Client: The target is a VWFA domain-containing protein.

Target sequence: MNYTIQASQRTPALIIYLIDISASMNMLMEGRRRIDVVYEAISLAIRQMVFRSTKGNRLTARYRIAILAYSDDVYDLLNGVKGIDEIAAIGSLPDLTPKRFSDSAKAFLQAERILQAELPGMQDCPAPLVCHMTDGVSTGDDPEPIAKRIMNMSVPDGNVLVENIFLSDRLLETPIQDPRRWKGLTHNTPLQDEHAVKLRNMSSVLPESYREMLFEADYQLGEGAIMMLPGTCAELVSIGFQMSAATPVR

Starting minibinder sequence: MAKLTRKEIKEFRALSIDEQRKRLETILSTGWFAEEAAELIKDPDFLLTEESINEAFDELFVRR

Predicted complex (target, then binder):
């Protein structure tokens, strides 16, 4: 896999966000609700994409985005896939109100449907990315088979990337001391939680082009790092969302 | 929290002041920056001088 196509208005990047809005998202991290930390982090990623889509006095749609909040059902926050120029005009995301359930399989099925509709027109585009943020186990069907189908979908640039941001302090045996010096999670990293192993199985290897972009943002992710982050603090959650937008642009 | 890459910051600062101004004005005109735009330009003499351009860019994309 190569992951070298740069996003442009004619060949935009596609990013699909799957956001867990289950009841546990009301729990606090660093004095703030988990859902509020997530809302801020995805909002900052959108601001970065706006900056990267501005050249001179023009805003060009280098990114196309869908945002799917899920609980017992899937709530399409943008009512479809939108260009970053359309998102820039909206001004903010709808408020996210946690609900009760966490049926991530439904969210992955909807992402698969979007990809099936979109990929035929994306043959010259960067490989799409699905960014999944969750703080717990699925309360419905197993999402892993669906995620594996998605990871087998491809364009010439490469297979669809799947990233997981897991809001749990039980992912790693040793807490991350400094996110800026953390080398990332690999397939060899000991994991303490069966759900974390499942999410690792649902996570792509970080492409070199993405790793270089993140290195330029002062994050030292190593070779063989996978696209799975522990969301134990606001900075780690933000790194996860920045990773989802790390496709180079031209 | 989140900030631009070193390359992006360097590339922005290498633009002429006029090009920096044009790019920031475009960014600030989006709905996602409406509060920041109002706060940054509430002084009627804030006309995106060289100094105000640098401060605005730092506040939006560097300091976080």
């Amino acid at each position: 896999m190569n992951y070298t196509i740069q996003a442009s208005q004619r060949t935009p990047a596609l990013i699909i966000y799957l956001i867990d809005i289950s009841a546990s998202m009301n729990m606090l991290m660093e004095g703030r609700r988990r859902i509020d930390v997530v809302y801020e982090a995805i909002s900052l990623a959108i601001r970065q994409m706006v900056f990267r889509s501005t050249k001179g006095n023009r805003l060009t749609a280098r990114y196309r985005i869908a945002i799917l909040a899920y609980s017992d059902d899937v709530y399409d926050l943008l009512n479809g896939v939108k260009g970053i120029d359309e998102i820039a005009a909206i001004g903010s995301l709808p408020d996210l109100t946690p609900k009760r359930f966490s049926d991530s399989a439904k969210a992955f099925l909807q992402a698969e449907r979007i990809l099936q509709a979109e990929l035929p027109g994306m043959q010259d585009c960067p490989a799409p990315l699905v960014c999944h943020m969750t703080d717990g186990v699925s309360t419905g069907d197993d999402p892993e088979p669906i995620a594996k189908r998605i990871m087998n979908m491809s364009v010439p640039d490469g297979n669809v990337l799947v990233e997981n941001i897991f809001l749990s302090d039980r992912l790693l045996e040793t807490p991350i001391q400094d996110p800026r010096r953390w080398k990332g999670l690999t397939h060899n990293t000991p994991l303490q939680d069966e759900h974390a192993v499942k999410l690792r199985n649902m996570s792509s290897v970080l492409p070199e082009s993405y790793r270089e972009m993140l290195f330029e943002a002062d994050y030292q992710l190593g070779e063989g790092a996978i696209m799975m982050l522990p969301g134990t603090c606001a900075e780690l959650v933000s790194i996860g969302f920045q990773m989802s937008a790390a496709t180079p642009v031209r | 929290m989140a900030k631009l890459t070193r390359k992006e910051i360097k590339e922005f600062r290498a633009l002429s002041i006029d090009e920096q101004r044009k790019r920031l004005e475009t960014i600030l005109s989006t709905g996602w920056f409406a509060e920041e735009a109002a706060e940054l330009i509430k002084d009627p003499d804030f006309l995106l001088t060289e100094e105000s351009i640098n401060e605005a860019f730092d506040e939006l994309f560097v300091r976080r």

Consultant: All structures and outcomes discussed here are computed predictions, not laboratory measurements.

Client: What does p.Met1Ile + p.Arg64Lys do to the binder?

Consultant: It ranks about the same, so the parent sequence stays. Both positions lie in the binder's terminal loops. Methionine and isoleucine alike only graze target Leu44, and neither basic side chain at position 64 makes a lasting contact.

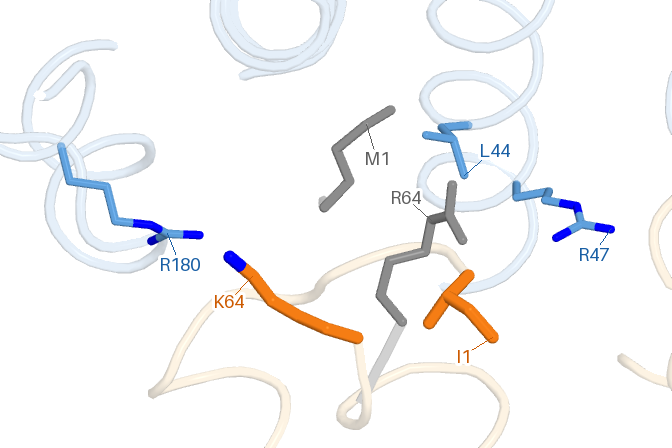
The p.Met1Ile + p.Arg64Lys sites with target Leu44, Arg47 and Arg180, the old binder overlaid on the new pose (old side chains gray, new ones orange, target residues blue). The close-ups each come from a single predicted structure, whose polar contacts are dashed; the text follows the consensus of the predictions, so the two can differ.

Client: What about p.Leu4Arg + p.Phe33Lys?

Consultant: This variant ranks far worse and is dropped. In the parent sequence, loop residue Leu4 rests against target Phe51, and loop residue Phe33 against target Arg47 and Val50. The variant cannot be placed reliably, so its contacts are unknown. Positive charges probably suit these nonpolar contacts poorly, especially beside Arg47, but neither mutation can be blamed alone.

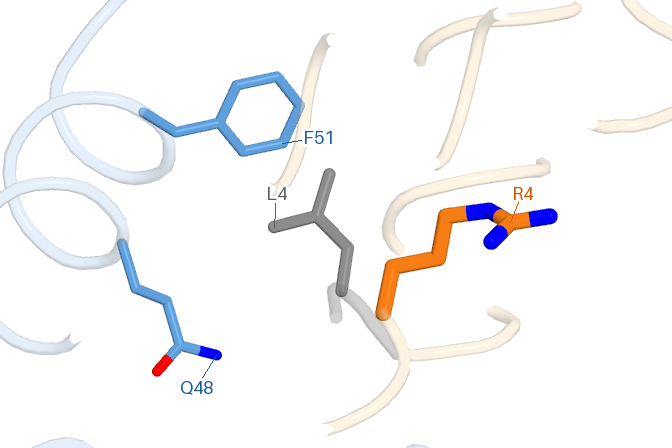
The p.Leu4Arg site with target Gln48 and Phe51.

Client: How does p.Thr26Ser fare?

Consultant: It is predicted to impair binding and is not kept. Thr26, in the binder's second helix, touches target Thr54 and Asn57. Serine lacks threonine's methyl group and retains only Asn57, while binder Arg23 gains a hydrogen bond to Thr54. Whether the reduced packing causes the decline is uncertain.

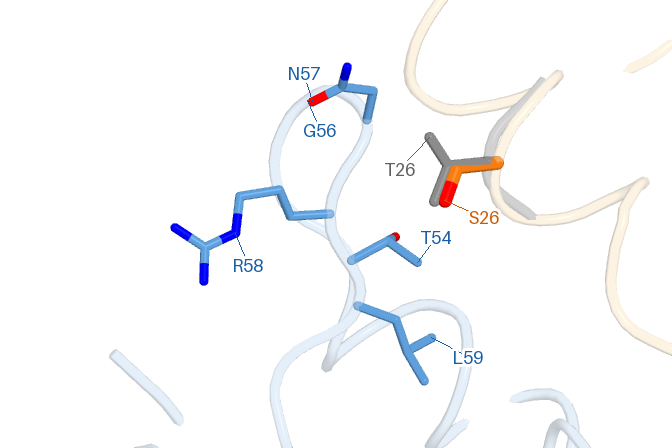
The p.Thr26Ser site beside the target loop containing Thr54 and Asn57.

Client: And p.Lys3His?

Consultant: Predicted binding is essentially unchanged, and Lys3 stays. This binder loop residue forms a salt bridge with target Asp218 but sits near the positive target Arg180. Histidine loses both the attraction and the repulsion, which may cancel out, and preserves the backbone hydrogen bond to target Gln48.

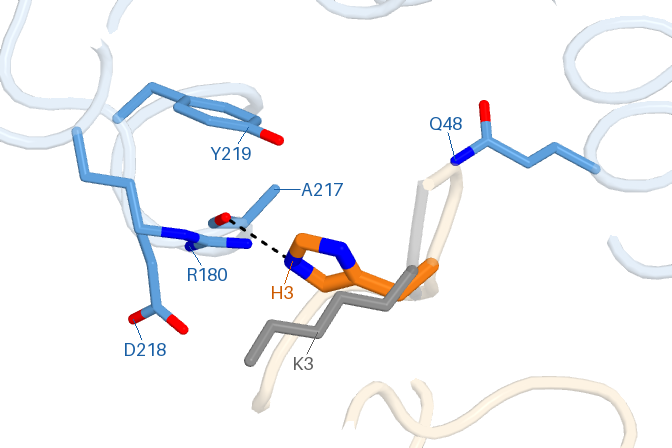
The p.Lys3His site with target Gln48, Arg180 and Asp218.

Client: What happens with p.Lys3Glu + p.Lys7His?

Consultant: The variant ranks level with the parent sequence, which is retained. Binder Glu3 keeps the backbone bond to target Gln48, trades the Asp218 salt bridge for one with Arg180, and hydrogen-bonds to target Tyr219. However, binder Arg63 now lies against Arg180, bringing like charges together and perhaps offsetting any gain. Position 7, in the first helix, only brushes target Glu216 either way.

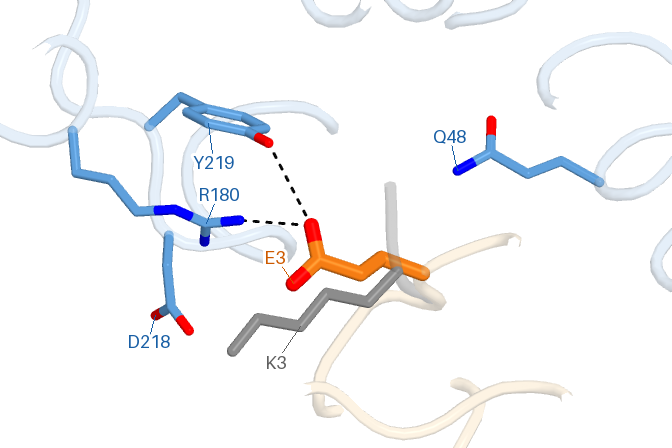
The p.Lys3Glu site with target Gln48, Arg180, Asp218 and Tyr219.

Client: What is the prediction for p.Arg6Glu?

Consultant: It is expected to reduce affinity, so it is discarded. Arg6, in the binder's first helix, forms salt bridges with target Glu216 and Asp218, lies against Glu216, and hydrogen-bonds to the backbone of Phe215 and Glu216. Glutamate retains only a faint contact with Glu216. An acidic side chain is plausibly a poor partner for this acidic patch.

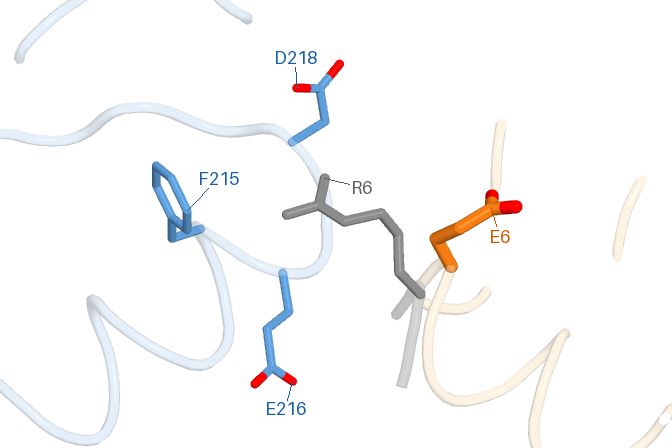
The p.Arg6Glu site with target Phe215, Glu216 and Asp218.

Client: How about p.Ile27Val?

Consultant: It is predicted to improve binding and joins the parent sequence. Ile27, in the binder's second helix, contacts target Phe51 and Thr54, whereas the smaller valine contacts only Phe51. Binder Arg23 gains a hydrogen bond to Thr54, binder Thr26 reaches target Leu59, and the backbone of binder Ala2 bonds to target Gln48. Trimming the side chain may let its neighbours settle against the target loop.

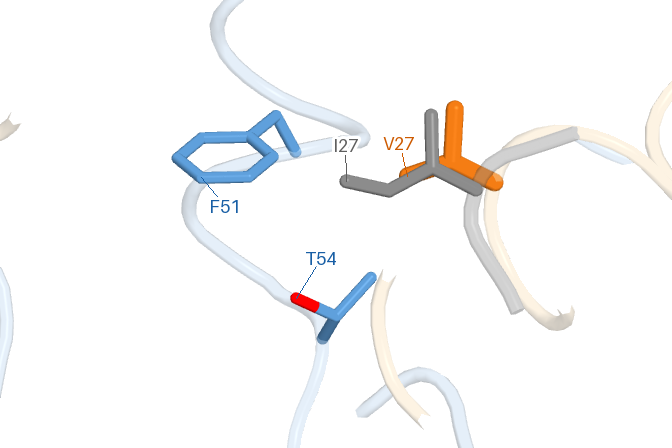
The p.Ile27Val site with target Phe51 and Thr54.

Client: What does p.Glu25Ala do?

Consultant: The ranking hardly moves, and Glu25 stays. Although it also sits in the second helix, neither glutamate nor alanine engages the target consistently. The bond from binder Ala2 to target Gln48 disappears at no evident cost.

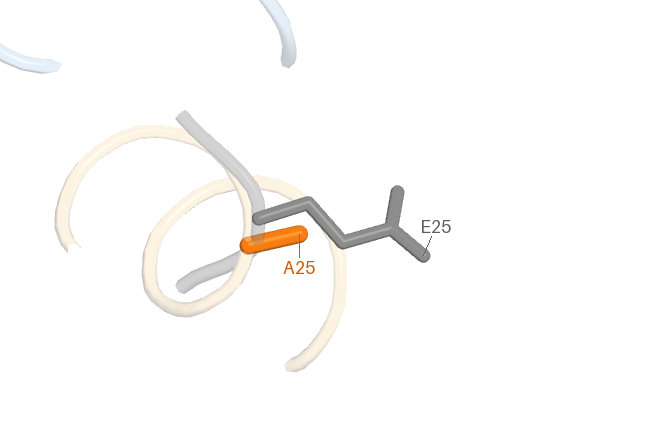
The p.Glu25Ala site, with no target residue near enough to draw.

Client: And p.Leu4Pro?

Consultant: It ranks worse and is set aside. Binder Leu4 leans on target Phe51, while proline merely skims target Gln48. Binder Ala2 loses its bond to Gln48, and binder Arg64 approaches the similarly charged target Arg47. Proline's short ring probably cannot cover Phe51 as leucine does, and it may also constrain the loop.

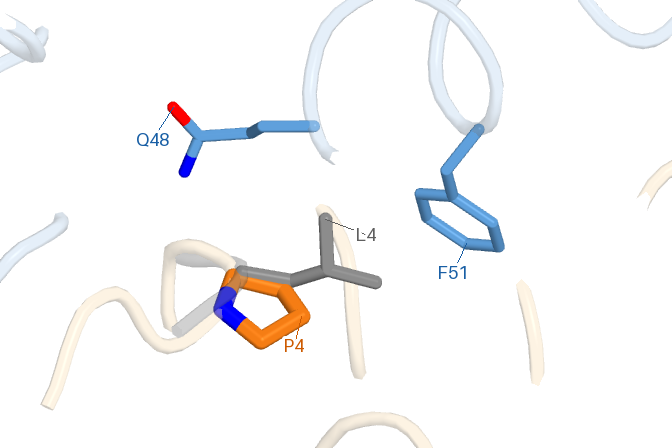
The p.Leu4Pro site with target Gln48 and Phe51.

Client: Where does p.Phe33Gln + p.Glu36Ser land?

Consultant: It is expected to reduce affinity greatly, and neither mutation is kept. Binder Phe33 lies against target Arg47 and Val50, while Glu36, in the binder's third helix, pairs with Arg47's charge. Gln33 offers only a backbone hydrogen bond to Arg47, and Ser36 has no stable contact. Binder Leu60 and Phe61 move against Arg47, apparently without compensating. Lost aromatic packing, the lost salt bridge, or both could be responsible.

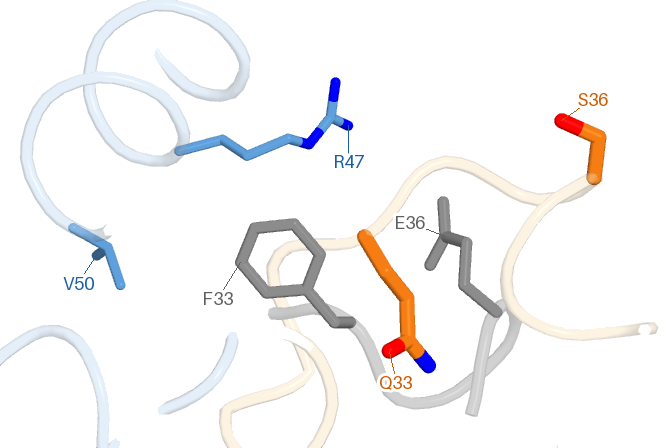
The p.Phe33Gln + p.Glu36Ser sites with target Arg47 and Val50.

Client: What about p.Val27Tyr + p.Trp32Gly?

Consultant: This pair is predicted to impair binding, so the parent sequence stands. Binder loop residue Trp32 nestles among target residues including Ile46, Arg47, Ile87 and Leu93, and hydrogen-bonds to the backbone of Ile87. Glycine leaves only a glancing contact with target Gly91. Binder Tyr27 keeps target Phe51 and adds Val50, while binder Phe33 shifts from Val50 to Ile46 and Ile87. Losing the large indole ring is a likely cause, though the tyrosine's effect cannot be separated.

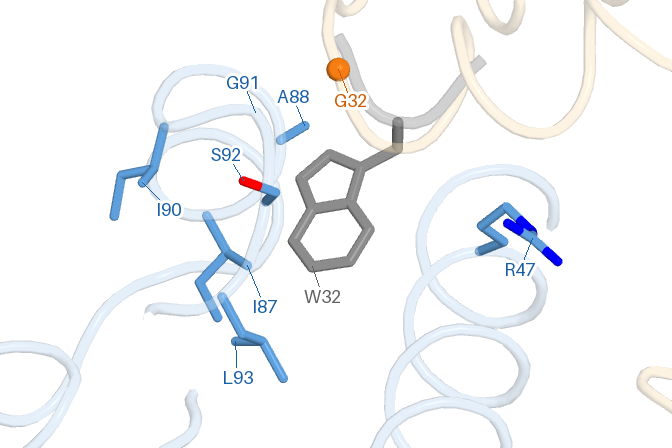
The p.Trp32Gly site with target Arg47, Ile87, Ala88, Gly91 and Leu93.

Client: How does p.Met1Ser + p.Glu59Thr compare?

Consultant: It ranks better, and both mutations enter the parent sequence. Binder Met1 by now contacts target Leu44, Ala234 and Ser238, whereas serine just grazes Leu44. Position 59, in the fourth helix, has no persistent target contact before or after, and binder Ala2 loses its bond to target Gln48. These contacts do not explain the gain, and neither mutation can be credited alone.

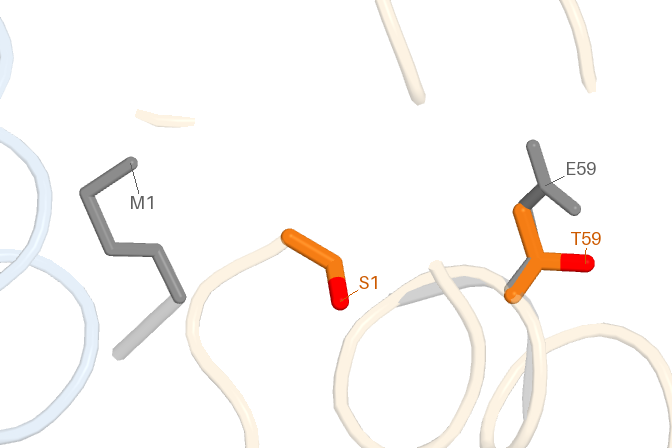
The p.Met1Ser + p.Glu59Thr sites, the old binder overlaid on the new pose, with no target residue near enough to draw.

Client: What happens with p.Glu8Phe?

Consultant: It ranks far worse and is rejected. Glu8, in the binder's first helix, lies against target Arg52 and forms a salt bridge with it. Phenylalanine touches both Arg52 and target Phe51 but cannot pair with the charge. Binder Arg23 also loses its packing and hydrogen bond with Phe51. Charge pairing seems to matter more here than added nonpolar surface.

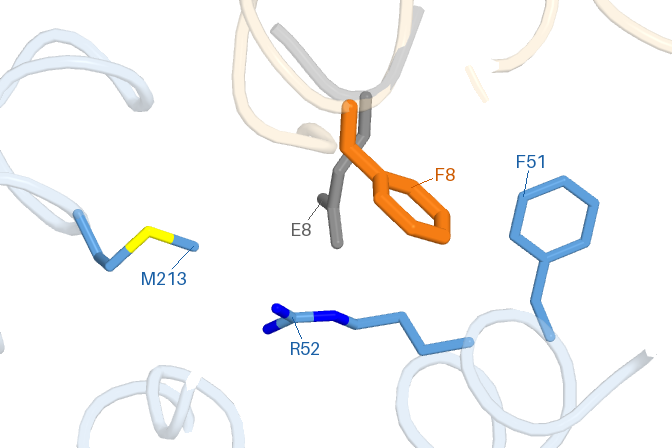
The p.Glu8Phe site with target Phe51, Arg52 and Met213.

Client: And p.Leu48Lys?

Consultant: Expected affinity is much the same, and the mutation is not adopted. This binder loop position makes no sustained contact with either side chain, which probably explains why it tolerates a charge.

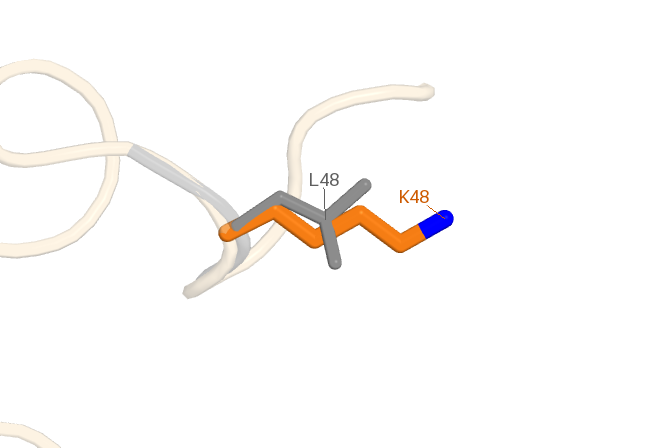
The p.Leu48Lys site, with no target residue near enough to draw.

Client: What does p.Thr26Ala do?

Consultant: It ranks on a par with the parent sequence, so Thr26 stays. The threonine now touches target Thr54, Asn57, Arg58 and Leu59 and hydrogen-bonds to the backbone of Gly56, while alanine keeps only Asn57. Binder Lys22 gains contact with Asn57, and binder Arg23 lets go of target Phe51. Since alanine is tolerated, lost packing alone cannot explain the serine result, although that variant has a different parent sequence.

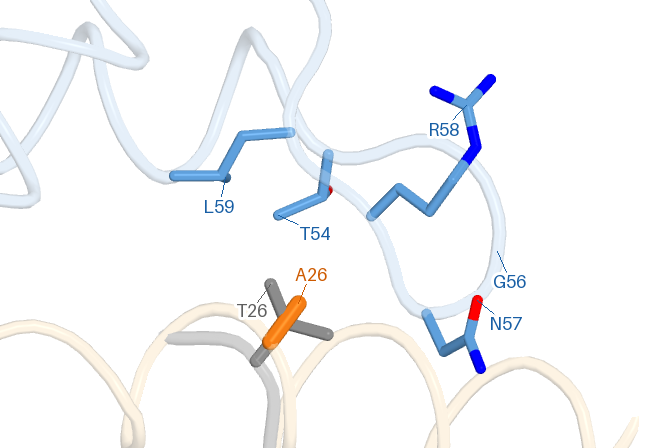
The p.Thr26Ala site with target Thr54, Gly56, Asn57, Arg58 and Leu59.

Client: How does p.Arg6Met fare?

Consultant: Binding is predicted to be impaired, and binder Arg6 is retained. Methionine is long but uncharged, and it only brushes target Glu216, losing the salt bridges to Glu216 and Asp218 and the backbone hydrogen bonds. Together with the glutamate variant, this suggests that the site rewards arginine's charge and hydrogen bonding, and that merely avoiding repulsion is insufficient.

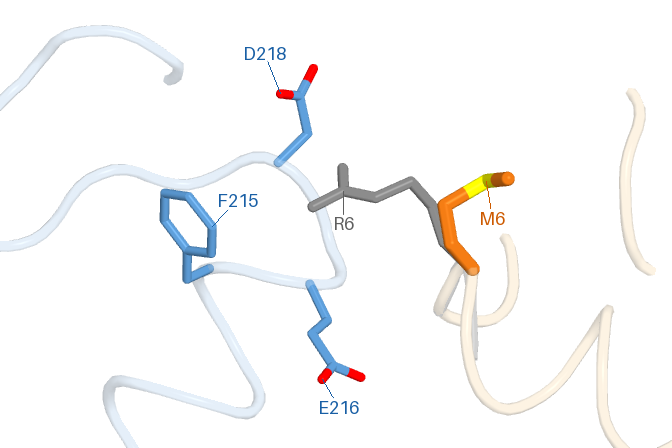
The p.Arg6Met site with target Phe215, Glu216 and Asp218.

Client: Which design is best overall?

Consultant: The one carrying p.Met1Ser + p.Ile27Val + p.Glu59Thr. It ranks far better than the start, and its interface is predicted with confidence.

Final sequence: SAKLTRKEIKEFRALSIDEQRKRLETVLSTGWFAEEAAELIKDPDFLLTEESINEAFDTLFVRR

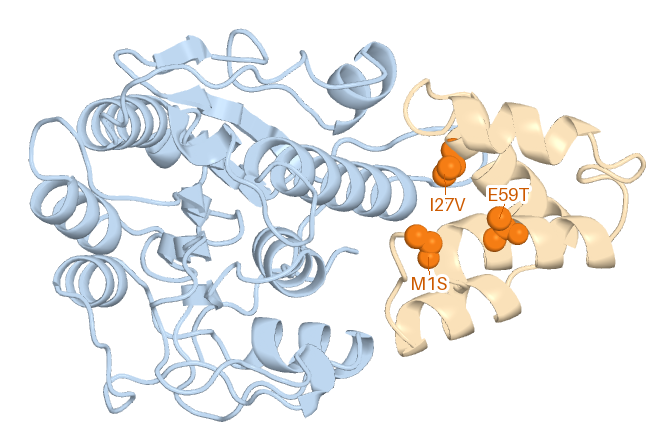
The final complex, target pale blue and binder pale orange, with side chains that differ from the start as orange spheres.

Client: What does this target want from a binder?

Consultant: The predictions favor nonpolar packing flanked by matched charges. Target Phe51 is covered by binder Leu4, Phe12, Val27, Phe57 and Phe61, with leucine preferred to proline at position 4 and valine to isoleucine at 27. Binder Trp32 and Phe33 supply aromatic surface around target Ile46, Arg47, Val50 and Ile87, and binder Glu36 pairs with Arg47, though these positions are varied only in paired mutations.

The clearest charge preferences are binder Arg6 against target Glu216 and Asp218, and binder Glu8 against target Arg52. Binder positions 3, 7, 25, 48 and 64 tolerate the substitutions tried, while position 26 gives mixed results. The predictions argue against removing the charges at positions 6 and 8, or replacing the nonpolar anchors with polar, charged or very small residues.